# Nanobody replacements against Methylobacterium chorismate mutase

The target is chorismate mutase from Methylobacterium: MSQIIVPQQPQDPVAGLVGAQIDALLAELHRKRAELTEQRTGLDRRGPTGDARIDRLNVELGVQISDGLATINQLIEQVETFAIDMTRDLPAA

The starting nanobody, numbered sequentially rather than by an antibody scheme: QVQLQESGGGLVQPGGSLRLSCAASGSISSLFDNGWYRQPPGKQREWVATISRRGRIIYADSVKGRFAISRDNAKNTVYLQMNDLKPEDTAVYYCNAFRGDIDSWGQGTQVTVSS

Predicted complex (target, then binder):
């Protein structure tokens, strides 16, 4: 039985180092996503307080959290796409 | 859209093992990143592990080498094998299915590590 050598990850140490850096970045992004998700949960539980200044701050914080989550979600997608392109090891169609 | 349900939590002694399961109501493997999170008593929910939709596996430093995430595509189920459990692993564990525009969570399962 002949072996089909699938294009493997680059064999040199640079490719291994890049893979570890990608994993570290993804871990940080997932950790940050968890932190923002908890902030959103806490803010959602709060509801209106009746103090106009506090309520305005909470609305502004909610917008910032949502923007941060959208950014983190986009970065996760981009890093995963970069990892796929770097390996050139696409799943079979 | 995706409904998730965790199971397999319980009380275990330090050094023990548990396997958590997360059953999904639909296909999850190629469409979603799947993750496990936990909320220790009195603390915020924290990330534990992820298996990406392409199968890349990533762990938080605190669990690396002790926990193993996996996914069974035929059963639409994600697992978390937890070995060498420590008291600090005591938490409610949540599973997650995520794809940018979709972010679904289960209700959680309690894991208590106590002598």
């Amino acid at each position: 039985m002949s072996q089909i050598i699938v294009p493997q990850q680059p064999q040199d140490p640079v490719a291994g180092l890049v893979g570890a850096q990608i994993d570290a970045l993804l871990a940080e992004l997932h950790r940050k996503r968890a932190e923002l998700t908890e902030q959103r949960t806490g803010l959602d539980r709060r509801g209106p307080t009746g103090d106009a200044r506090i309520d305005r701050l909470n609305v502004e914080l909610g917008v910032q959290i949502s923007d941060g989550l959208a950014t983190i979600n986009q970065l996760i997608e981009q890093v995963e796409t970069f990892a796929i392109d770097m390996t050139r090891d696409l799943p079979a169609a | 859209q995706v409904q998730l349900q965790e199971s397999g939590g319980g009380l275990v002694q330090p050094g023990g093992s548990l396997r958590l399961s997360c059953a999904a109501s639909g296909s999850i493997s190629s469409l979603f990143d799947n993750g496990w999170y936990r909320q220790p008593p009195g603390k915020q929910r924290e990330w534990v592990a992820t298996i990406s939709r392409r199968g890349r596996i990533i762990y938080a430093d605190s669990v690396k080498g002790r926990f193993a995430i996996s996914r069974d595509n035929a059963k639409n189920t994600v697992y978390l094998q937890m070995n060498d459990l420590k008291p600090e692993d005591t938490a409610v564990y949540y599973c997650n299915a995520f794809r940018g525009d979709i972010d679904s969570w289960g209700q959680g399962t309690q894991v208590t590590v106590s002598s």

All structures and binding outcomes here are predictions from modeled complexes, not measurements.

## Around target H30, R33 and R40

The first mutant changes the binder's D to G at position 33, T to S at position 50 and D to T at position 103. Computed binding goes down. Originally, binder D33 grazes target I76, T50 rests on target H30, and D103 forms salt bridges with target R33 and R40. Losing that charge pairing may hurt, but the mutant cannot be placed reliably.

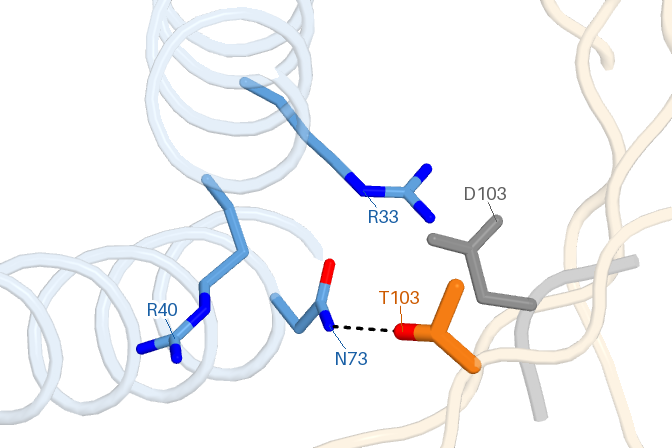
D to T at position 103 near target R33, R40 and N73, with the old side chain gray, the new one orange and target residues blue. Only one of the repeated predictions is pictured each time, with dashes for its possible hydrogen bonds; the text counts only contacts that most of the models share.

With F to W at position 98 and I to D at position 102, the predicted effect is negative. Binder F98 lies against target R33 and N73, while I102 has no lasting contact. The mutant's position is uncertain, leaving the cause open.

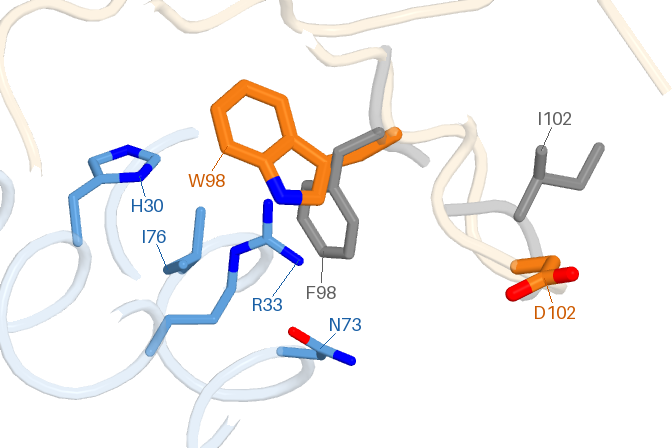
F to W at position 98 and I to D at position 102, overlaid on the earlier pose near target R33 and N73.

Replacing S with N at position 52 and N with Y at position 96 sends computed binding down. Binder S52 brushes target E80, and N96 hydrogen bonds to target R33. A tyrosine ring could crowd that arginine, though no dependable pose shows this. The starting design remains the running best.

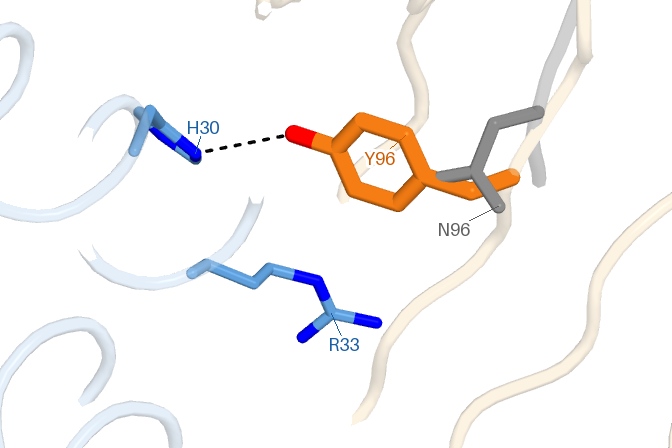
N to Y at position 96, beside target H30 and R33.

## CDR3 and target N73

The next mutant carries S to G at position 30, I to K at position 57 and D to N at position 101. Computed binding goes up, making it the running best. Binder positions 30 and 57 have no steady contact before or after. Neither does D101, but N101 nestles against target L69 and A70 and hydrogen bonds to target N73 and the backbone of S66 and A70. Its own backbone bonds to target R40. An amide can donate hydrogen bonds where a carboxylate cannot, a plausible explanation, although this replacement is not tested alone.

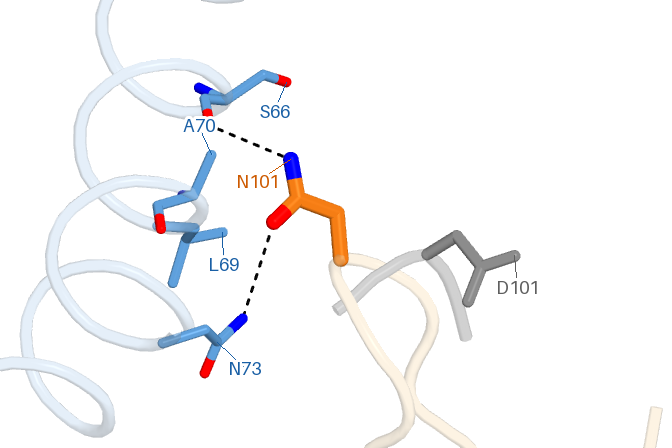
D to N at position 101 near target S66, L69, A70 and N73, with the old binder overlaid on the new pose.

For F to Q at position 98, G to P at position 100 and D to E at position 103, the predicted effect is strongly negative. In the running best, F98 leans on target R33, the G100 backbone hydrogen bonds to target N73, and D103 pairs with target R40. Removing the aromatic ring or stiffening the loop with proline could disrupt this, but no reliable pose emerges.

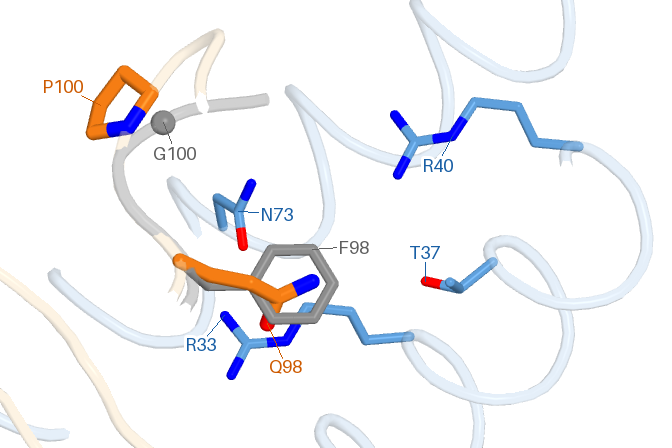
F to Q at position 98 and G to P at position 100, overlaid on the earlier pose near target R33 and N73.

## The helical face from target D23 to R40

Combining S to N at position 52 with I to R at position 58 leaves computed binding about level, and neither is kept. Binder S52 now hydrogen bonds to target E80, which N52 only skims. Binder I58 covers target D23, L26, A27 and H30, whereas R58, in a shifted pose, forms salt bridges with target D23 and E80. The new charge pairs may merely offset the lost contacts.

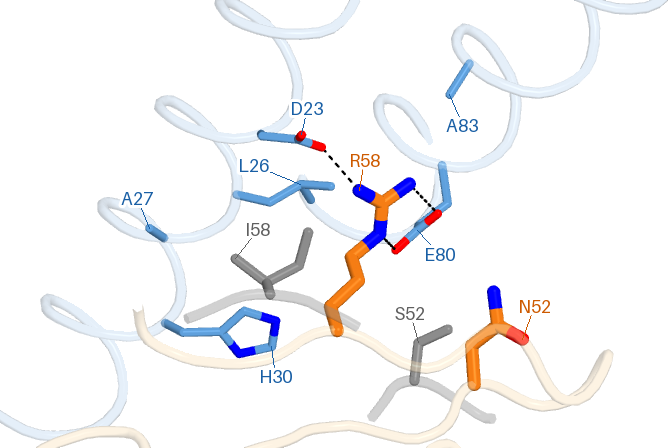
I to R at position 58 and S to N at position 52, with target D23, L26 and E80.

T to D at position 50 and F to W at position 98 together have a positive predicted effect, and both join the running best. Binder D50 keeps the contact with target H30, despite sitting near the like charge of target E80. Where F98 touches only target R33, the larger W98 also reaches N73 and I76. That extra surface may help, though tryptophan also appears in the earlier losing mutant with D102, so the accompanying changes seem to matter.

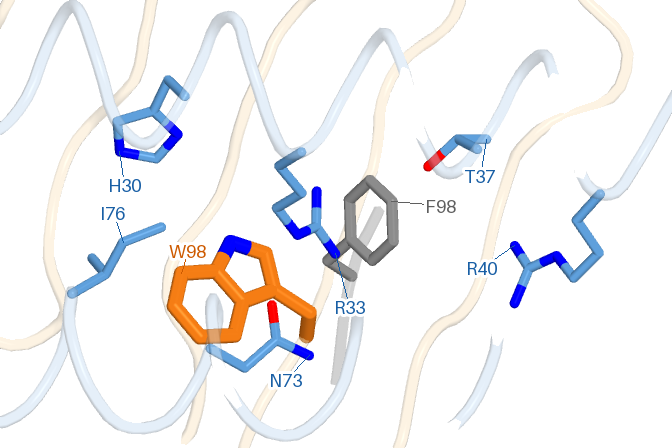
F to W at position 98, among target R33, N73 and I76.

The following mutant has D to L at position 50, R to S at position 53 and D to S at position 103. Computed binding goes down sharply, with no trustworthy pose. Binder D50 had rested on target H30, R53 had paired with target E77, and D103 with target R33 and R40. Stripping salt bridges from both CDR2 and CDR3 is a likely cause.

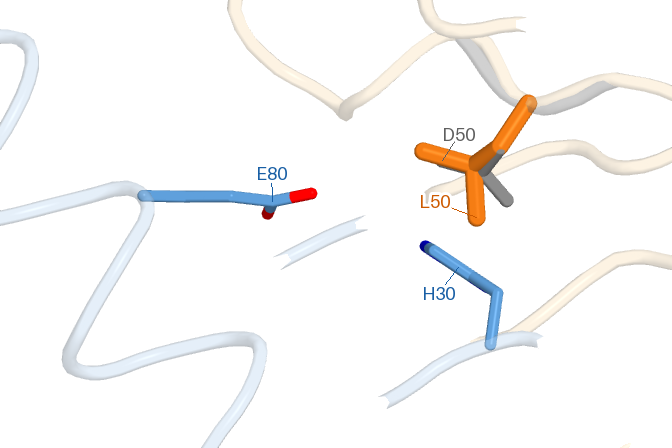
D to L at position 50, overlaid on the earlier pose near target H30 and E80.

On its own, D to E at position 103 sends computed binding up and is carried forward. Aspartate bridges target R33 and R40, while the longer glutamate keeps R40 and hydrogen bonds to target T37. Binder D50 now pairs with target R33 and hydrogen bonds to target H30, so the extra reach may let each acid serve its own arginine. This suggests that the earlier loss involving E103 depended on Q98 or P100.

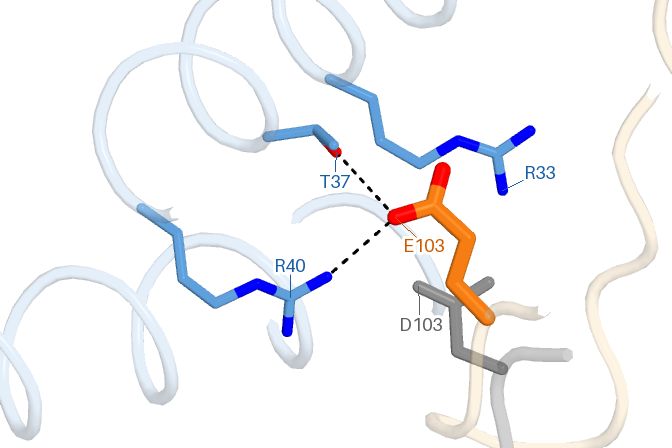
D to E at position 103, with target R33, T37 and R40.

When I to T at position 58 accompanies E to K at position 103, the predicted effect is heavily negative. Threonine offers less nonpolar surface to target D23, L26 and A27, which isoleucine contacts. Lysine puts a positive charge where glutamate met target T37 and R40. Either could contribute, as the complex cannot be modeled with confidence.

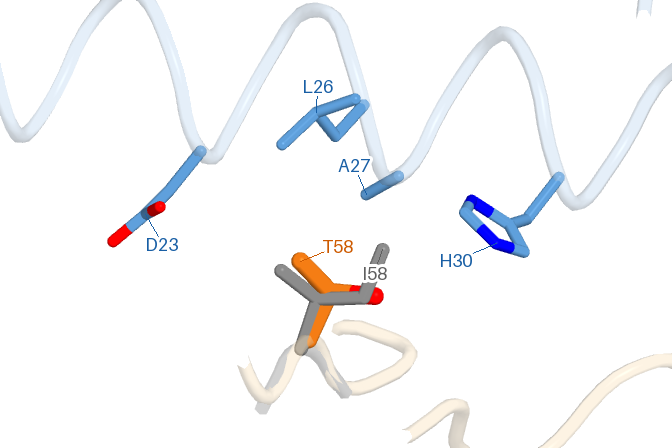
I to T at position 58, overlaid on the earlier pose near target D23, L26 and A27.

## CDR1 and CDR2

With L to I at position 31 and R to A at position 56, computed binding goes up, giving a new running best. Binder position 31 makes no steady contact either way. Binder R56 bridges to target D23 and touches target E80, while A56 simply rests on D23. The pose shifts, and binder D33 settles against target H30 and forms a salt bridge with target R33. Trimming the arginine may permit this seating, though I31 could contribute indirectly.

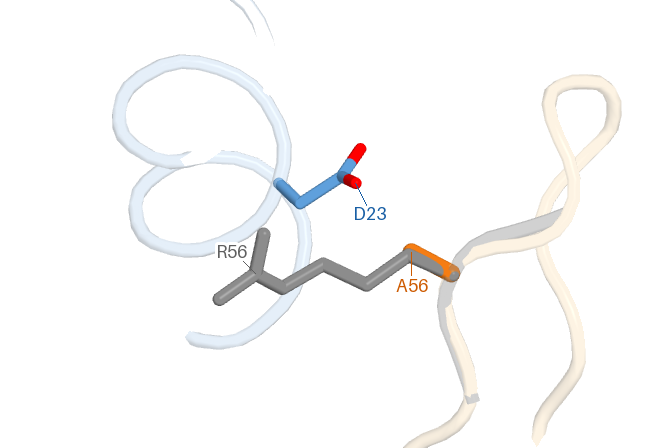
R to A at position 56 beside target D23, with the old binder overlaid on the new pose.

The predicted effect of Y to R at position 59 is neutral, so tyrosine stays. Its backbone hydrogen bond to target R31 gives way to a hydrogen bond between R59 and target Q3, apparently an even trade.

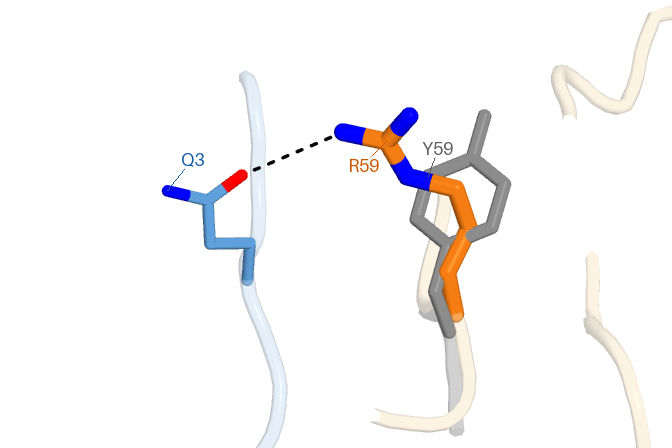
Y to R at position 59, with target Q3.

Pairing D to G at position 33 with I to V at position 51 takes computed binding far down and leaves the pose unresolved. Binder I51 hardly meets target H30, whereas D33 lies against it and pairs with target R33. Losing the aspartate is the likelier cause, though it is not isolated.

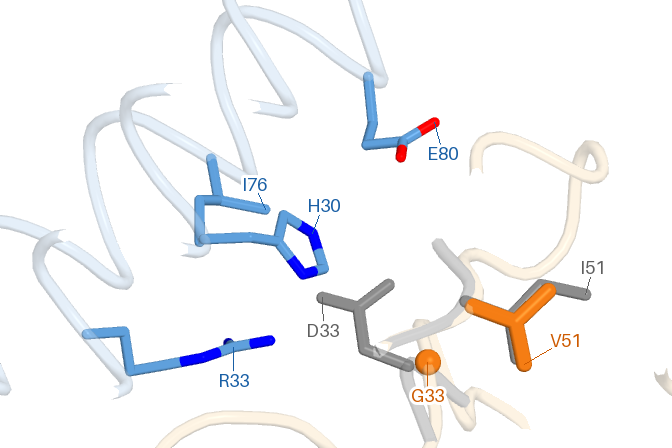
D to G at position 33 and I to V at position 51, overlaid on the earlier pose near target H30 and R33.

For D to A at position 33 plus D to H at position 50, the predicted effect is strongly negative. These remove the acid that pairs with target R33 and the one that hydrogen bonds to target H30. No credible pose results, but this patch appears to favor carboxylates.

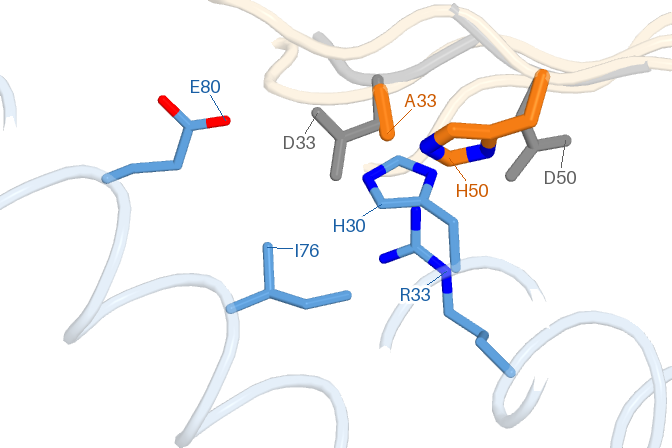
D to H at position 50 and D to A at position 33, overlaid on the earlier pose near target H30 and R33.

## The flanks at target R40, A70 and A27

E to Y at position 103 drives computed binding steeply down. In a shifted pose, tyrosine lies on target T37 and R40 and hydrogen bonds to target T41 and the backbone of T37 and T41. These contacts apparently cannot replace glutamate's salt bridge with target R40.

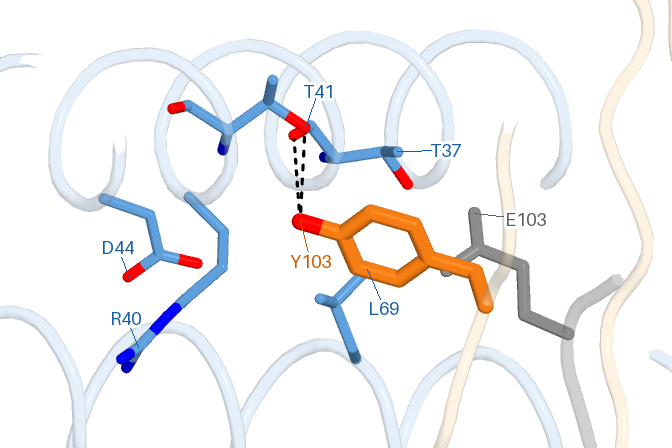
E to Y at position 103, near target T37, R40 and T41.

With I to L at position 58 and N to V at position 101, the predicted effect is negative. Leucine keeps isoleucine's contacts with target A27 and H30 but loses R31. Valine loses asparagine's contact with target A70 and its hydrogen bond to target N73. The missing amide may matter more, but the two replacements are not separated.

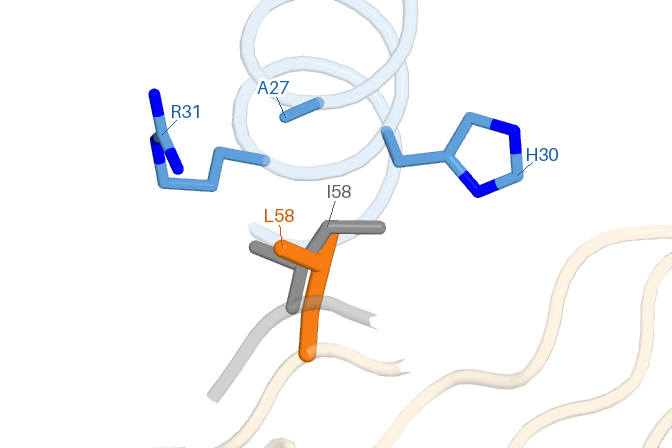
I to L at position 58, against target A27, H30 and R31.

## The whole interface

The best design overall carries G30, I31, D50, A56, K57, W98, N101 and E103, and its computed binding is far above that of the start: QVQLQESGGGLVQPGGSLRLSCAASGSISGIFDNGWYRQPPGKQREWVADISRRGAKIYADSVKGRFAISRDNAKNTVYLQMNDLKPEDTAVYYCNAWRGNIESWGQGTQVTVSS

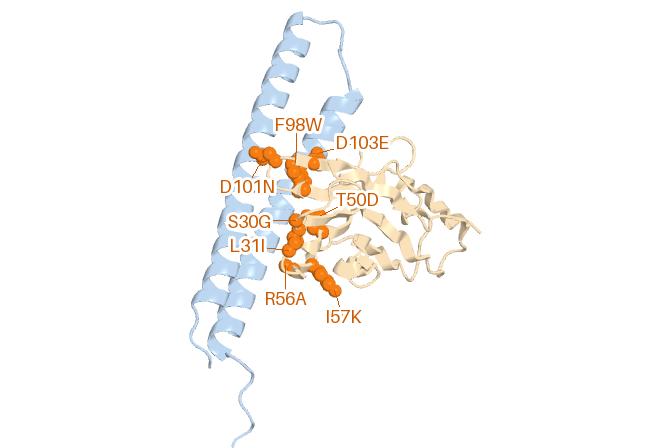
The final complex, with the target pale blue, the binder pale orange and side chains that differ from the start as orange spheres.

The predictions most clearly favor an acid at binder position 103 facing target R40, with glutamate preferred over aspartate. The other preferences come from combined replacements and are less certain. They point to acids at binder positions 33 and 50 for target R33 and H30, a broad aromatic ring at 98 against target R33, L69 and N73, and an amide at 101 for target N73. In CDR2, they favor arginine at 53 opposite target E77, a small side chain at 56, and isoleucine at 58 over target A27, H30 and R31, although a mutant with arginine there holds level.

The predictions argue against neutral or positive residues at binder position 103, removing the acid at 33, and combinations that put tyrosine at 96, proline at 100 or valine at 101.